Nanobody mutations against an HPt domain-containing protein

The target is an HPt domain-containing protein from Cyclobacteriaceae.

Target sequence: MFKYLDREKIFHFFEEEEMVSEMLGLILATNIRELKNLKSIYDSGDYERLRKTCHKSKPTMLYLGSTYLRDELEQVERNIPEKFEDLYPPFLDKIAELEAEIGDFLREISNE

Starting nanobody, numbered sequentially along the chain: QVQLQESGGGLVQAGGSLRLSCAASGREGRILVQGWFRQAPGKEREFVAAVGGRSGSTYNADSVKGRFTISRDNAKNTVSLQMNSLKPEDTAVYYCAALVLPSGENNPKLYWGQGTQVTVSS

The two are predicted to dock like this:
Amino acid sequence: MFKYLDREKIFHFFEEEEMVSEMLGLILATNIRELKNLKSIYDSGDYERLRKTCHKSKPTMLYLGSTYLRDELEQVERNIPEKFEDLYPPFLDKIAELEAEIGDFLREISNE
Amino acid sequence: QVQLQESGGGLVQAGGSLRLSCAASGREGRILVQGWFRQAPGKEREFVAAVGGRSGSTYNADSVKGRFTISRDNAKNTVSLQMNSLKPEDTAVYYCAALVLPSGENNPKLYWGQGTQVTVSS
């Protein structure tokens, strides 16, 4: 049982098991990687890029079935720069959990 | 382990074309997607294009749609990026990347090449 992923929503958006696997892989390589790197952007002072990076990943949370993480990411985005350092670490912990769930789901699809 | 080697970078005038290639070697696990990221000076590494490991479906960033075409040679585990209508904004180090699902219970892992420089002059 997943805390953040929704199997039914994911298969609803994607037609085939192979496409699901490839899209989840792409999400790991792009969105998840970008979200794990937000602190680096924050430290550079480029807050506009930081906001855009957050904004880009909100639809992905919905495709995975997590309105909870989409809303959490929106709270991080809205509070750049003033509250970013307070809000980001607990969000990053949840992203690590999501990453582990994606890995588990990928193994489940491959091994059956 | 998976090892990735890029080639084909260089200097080109705006409006020109380049073709990048990435050869993958190694014998561990299944490649879910393989593709290209790029990093301009002072910026984060950003997604450019990817192709599905079995399906052959392609995925492109909006900034390069219609200009860049990714393709894969299944027999050689080689992925190529055809870059047309190049702009100075495309100047970056281009990295080949592969997301691999290893055998057993290991987590998916993202592998990177060493990068190849693409410079587009105005």

None of these binders was made or tested, and all structures and binding effects are computed predictions.

The first trial was S55→V in CDR2, where the serine hydrogen-bonded to target E22, including through the backbone. The variant was predicted to be a much stronger binder than the starting design. Valine kept the backbone bond and packed against target E18, M19 and E22, while binder G56 gained a backbone bond to E22. A small hydrophobic side chain probably suited the methionine and the glutamates' carbon stems. This became the current lead.

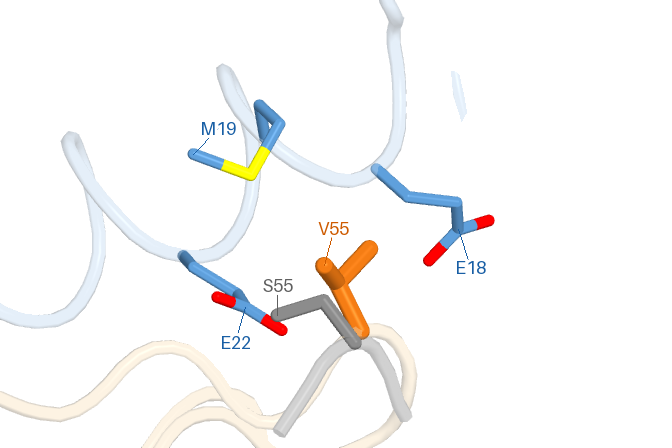
S55→V beside target E18, M19 and E22, with the old side chain gray, the new one orange and target residues blue. Here and below, any dashes link polar atoms that lie close in one sampled model; only those that persist from model to model count as bonds in the text.

Trial 2 made E105→T in CDR3, where the glutamate only grazed target R107. Predicted binding weakened sharply relative to the current lead. T105 gained a backbone hydrogen bond to R107, but binder N106 traded its own for a bond to target D104, and packing on target M19 and A29 was reduced. The loop may have settled less favorably, and the mutation was dropped.

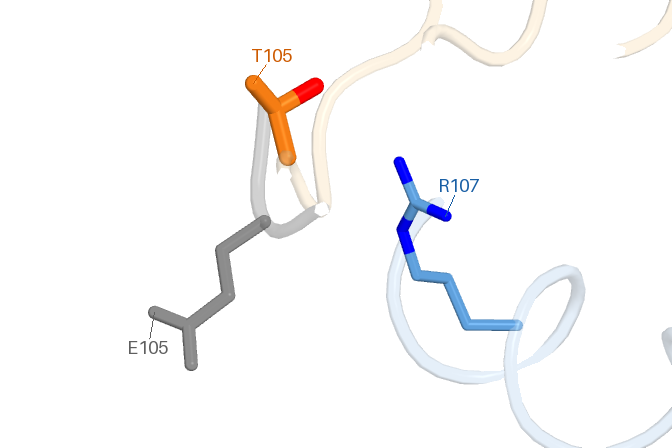
E105→T with target R107.

Trial 3 tried N106→G at a CDR3 residue that made a backbone hydrogen bond to target R107. Modelled binding stayed flat. Glycine kept that bond, suggesting the asparagine side chain was dispensable. Elsewhere, binder E44 gained a salt bridge to target R49 while binder R30 lost one to target E18. The current lead stayed.

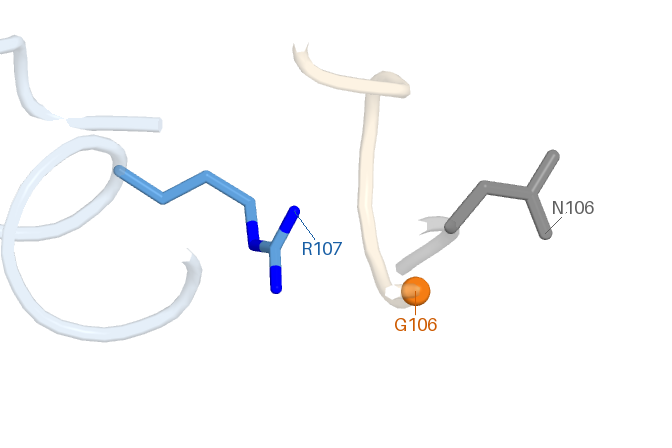
N106→G with target R107.

Trial 4 combined V55→K and N106→W. The valine had packed on target E18, M19 and E22, and the asparagine had its backbone bond to target R107. With both in place, predicted binding was far weaker than for the current lead. The variant had no reliable bound structure, so there were no contacts to interpret. Lysine might have looked attractive near those glutamates, but either larger residue could have disrupted the fit. Neither was kept.

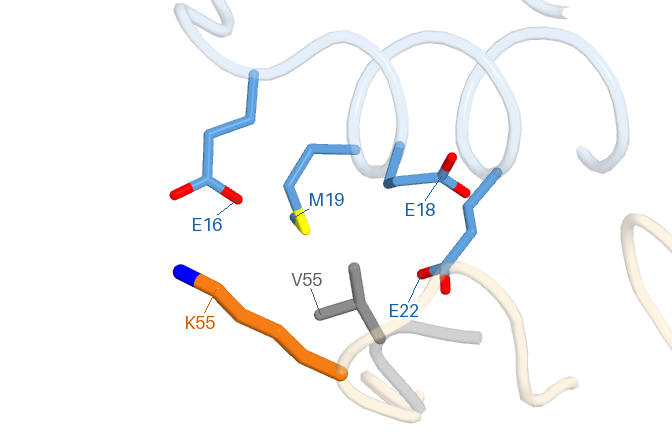
V55→K, overlaid on the earlier design's pose, with target E16, E18, M19 and E22.

Trial 5 made G104→L in CDR3, where the glycine had a backbone hydrogen bond to target R107. The current lead was matched in predicted binding. Leucine kept the bond but added no packing, so its side chain probably had nothing to rest against. It was not retained.

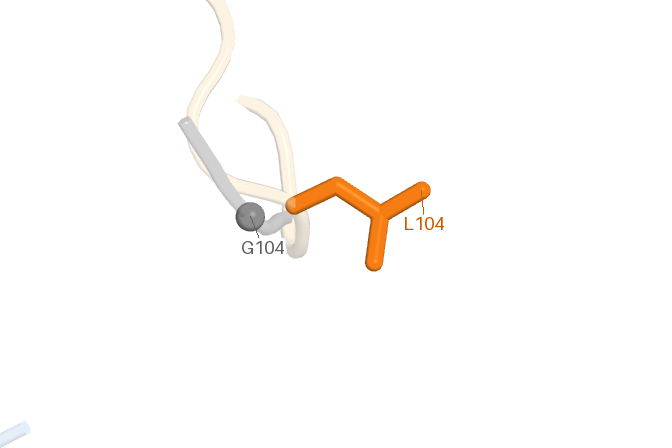
G104→L, with no target residue close enough to be drawn.

Trial 6 paired Y59→F in CDR2 with N106→G. The tyrosine had packed on target L26, and the asparagine had made its backbone bond to target R107. The pair was predicted to be a stronger binder than the current lead. F59 packed on both M23 and L26 of the target, G106 kept the backbone bond, and binder E44 formed a salt bridge with target R49. Removing the hydroxyl plausibly suited this hydrophobic patch. N106→G alone had been neutral, which pointed toward phenylalanine, though Y59→F was never tried alone. Both mutations were carried forward.

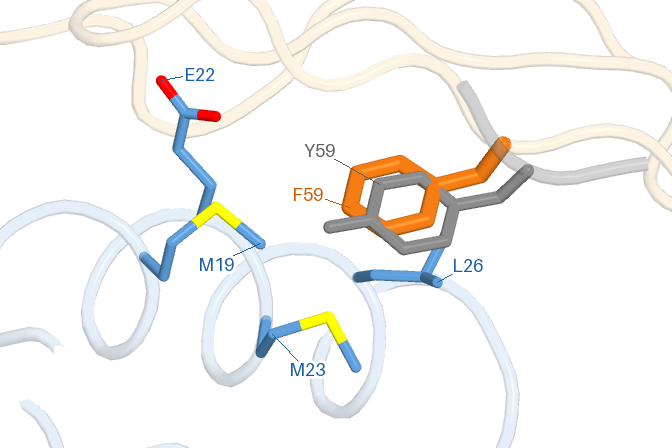
Y59→F with target M19, E22, M23 and L26.

Trial 7 combined G53→A in CDR2 with E105→T. The glycine had only brushed target E22, while the glutamate now had a backbone bond to target R107. Computed binding was essentially unchanged. A53 remained marginal to E22, and T105 made only faint contact with R107. The contacts did not explain why threonine was tolerated here after trial 2, although the changed neighbor at 106 or the accompanying alanine could have mattered. Neither mutation was adopted.

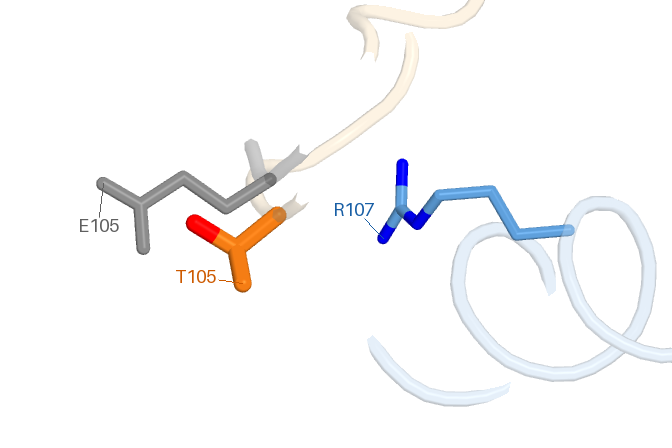
E105→T with target R107.

Trial 8 returned to G104→L, with the glycine now only just reaching target R107. Binding was again predicted to hold level with the current lead. Leucine was just as peripheral, consistent with a side chain that found no partner, and glycine stayed.

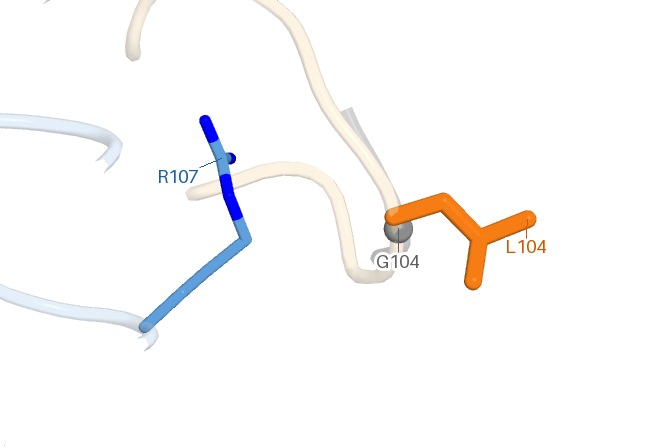
G104→L with target R107.

Trial 9 made G106→D, replacing a residue that bonded to target R107 through the backbone. With aspartate in place, expected binding was about the same. The bond persisted, but no salt bridge to the arginine appeared. Asparagine, glycine and aspartate had all supported this contact, so a nearby opposite charge apparently added little. The current lead was unchanged.

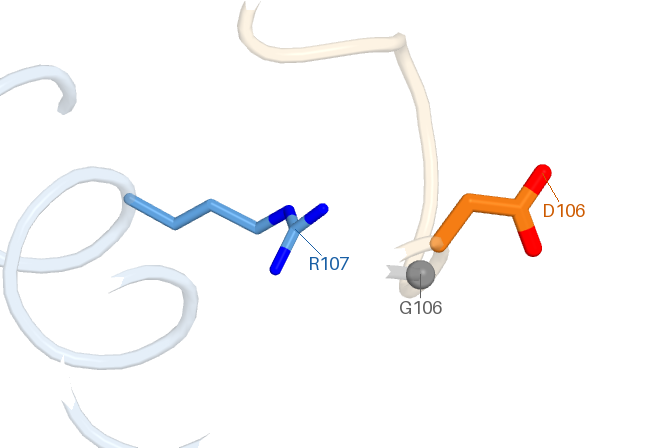
G106→D with target R107.

Trial 10 tried R30→K in CDR1. In the current lead, the arginine hydrogen-bonded to target S110 and formed a salt bridge with target E112. The variant matched the current lead in modelled binding. Lysine lost both interactions and only skimmed S110, suggesting that these polar contacts at the target's chain end were worth little. Arginine stayed.

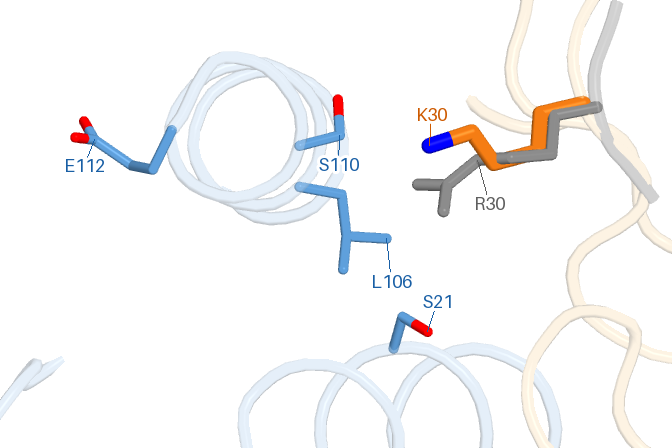
R30→K with target S21, L106, S110 and E112.

Trial 11 made S103→L in CDR3, where the serine had minimal contact with target R107. The result was predicted to be an equally effective binder. Leucine hardly reached R107 either, and nothing else shifted, so this position probably lay outside the useful packing surface. The mutation was set aside.

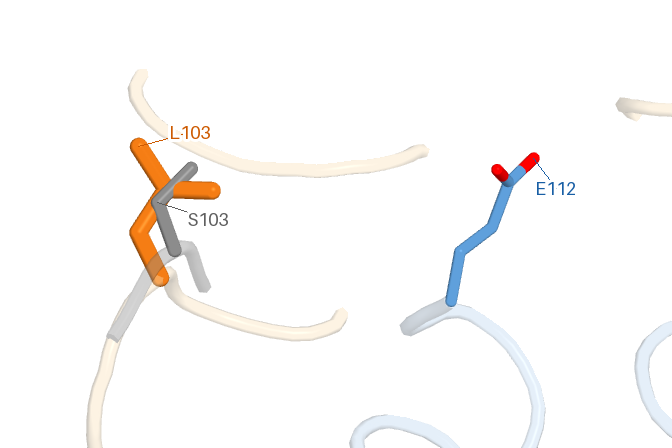
S103→L with target E112.

Trial 12 tried S57→N in CDR2. The serine packed on target M19 and made backbone and side-chain hydrogen bonds to target E22. Predicted binding was unchanged relative to the current lead. Asparagine reproduced those contacts, although binder V55 stopped packing on E22. Either small polar residue seemed able to serve the glutamate, and serine was retained.

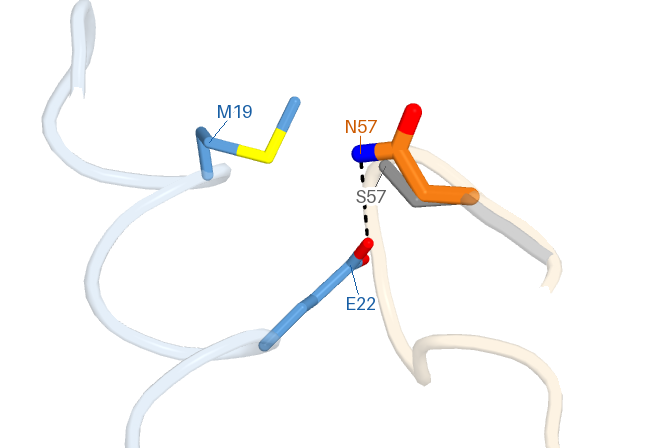
S57→N with target M19 and E22.

Trial 13 made G52→N in CDR2, at a glycine that barely reached target E22. Predicted binding fell steeply, and no dependable bound structure emerged. Glycine may have been needed to leave room for E22, or to let the loop adopt the shape that bonded to it. Sparse contact evidently did not make a position safe to mutate. G52 stayed.

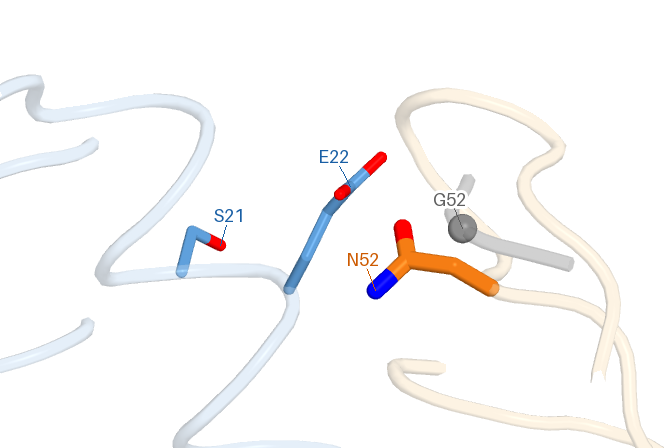
G52→N with target S21 and E22.

Trial 14 tried L99→Y in CDR3, where the leucine packed on target L28 and A29. With tyrosine in place, modelled binding was weaker than for the current lead. The ring touched the same residues, but binder E44, S57 and L110 lost packing on target R49, M19 and A29, respectively. Its bulk may have nudged the nanobody away from the helix, and it was discarded.

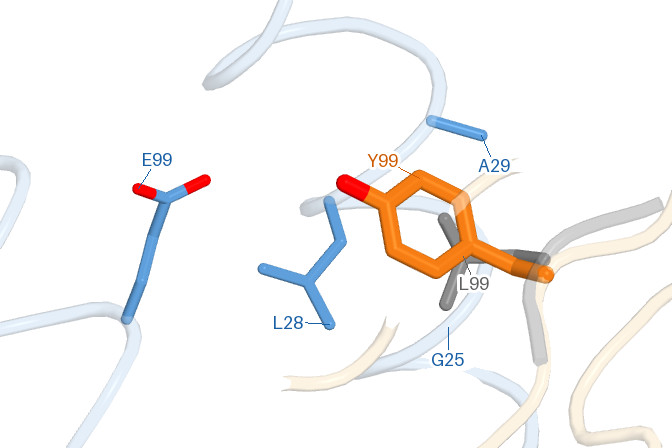
Binder L99→Y with target G25, L28, A29 and E99.

Trial 15 made G104→A, again replacing the glycine at the fringe of target R107. The current lead was matched in computed binding. Alanine stayed at the fringe too, and like leucine it apparently offered the target nothing useful. It was not kept.

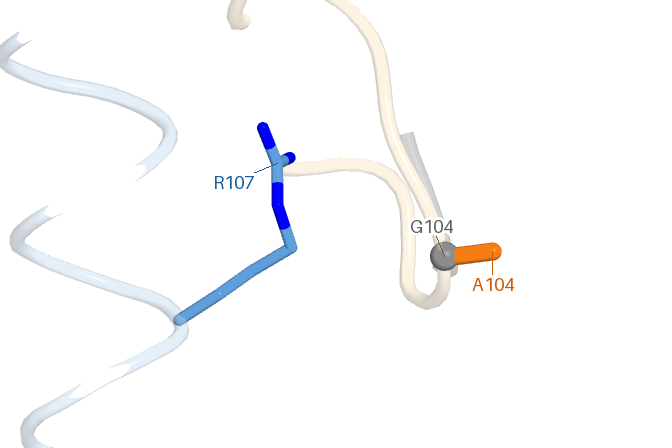
G104→A with target R107.

Trial 16 combined R30→K with L110→D in CDR3. The arginine had bonded to target S110 and E112, and the leucine had packed on target A29. This variant was predicted to be a weaker binder than the current lead. K30 again only grazed S110, while D110 gave up the A29 packing and formed a salt bridge with target R33. Since R30→K alone had been neutral, the aspartate was the likelier cause, though it was not tested separately. The salt bridge may not have repaid the cost of putting a charge in place of a hydrophobic side chain. Both were dropped.

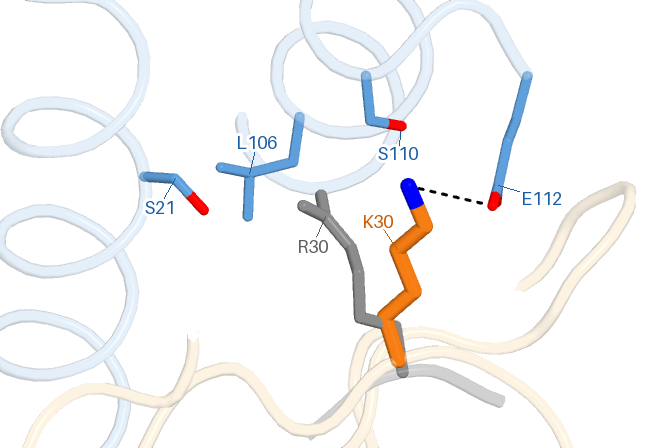
R30→K with target S21, L106, S110 and E112.

Trial 17 made L99→E, replacing the binder leucine that packed on target L28 and A29. Predicted binding improved relative to the current lead. Glutamate kept that packing and also reached target G25, without forming a salt bridge. Its unbranched side chain may have lain along the helix more easily than leucine or the bulky tyrosine, although the contacts did not reveal any role for its charge. The mutation was carried forward.

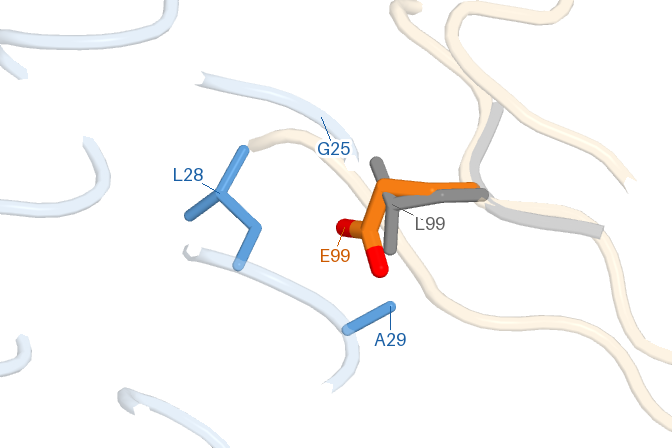
Binder L99→E with target G25, L28 and A29.

The best design overall carried S55→V, Y59→F, L99→E and N106→G. Its interface was modelled with confidence, and it was predicted to bind far better than the starting nanobody.

Final sequence: QVQLQESGGGLVQAGGSLRLSCAASGREGRILVQGWFRQAPGKEREFVAAVGGRVGSTFNADSVKGRFTISRDNAKNTVSLQMNSLKPEDTAVYYCAAEVLPSGEGNPKLYWGQGTQVTVSS

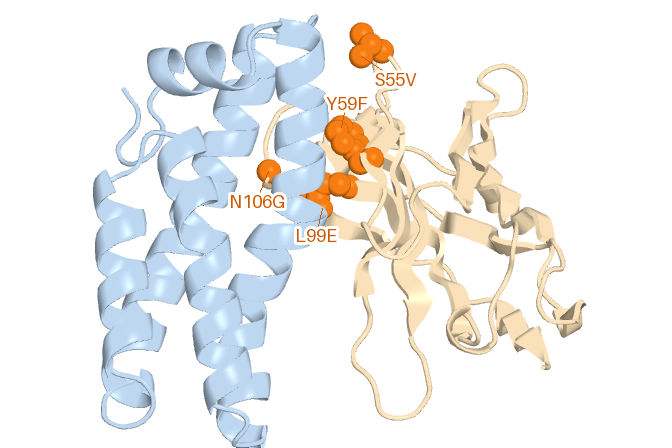
The whole final complex, with the target pale blue, the binder pale orange and the side chains that differ from the start as orange spheres.

The predictions favored a binder that fitted closely along the target helix from E18 to R33. CDR2 held target E22 with backbone hydrogen bonds from positions 53 to 57, and binder R54 formed a salt bridge with target E18. That loop did best with glycine at 52, a small hydrophobic valine at 55 and a small polar residue at 57. Binder F47 and F59 supplied aromatic packing over target M23, L26 and T30. Against target G25, L28 and A29, position 99 favored slender glutamate, while leucine at 110 appeared preferable to aspartate.

On the target's other contacted helix, binder L32, L101 and P108 packed around G103 and L106, and the CDR3 backbone held target R107. The side chains tried at binder positions 103 and 104, and aspartate at 106, brought no predicted gain. The predictions argued against enlarging G52, placing a bulky ring at 99, combining lysine at 55 with tryptophan at 106, or trading packing at 110 for a salt bridge, and they left threonine at 105 as a risk that depended on its context.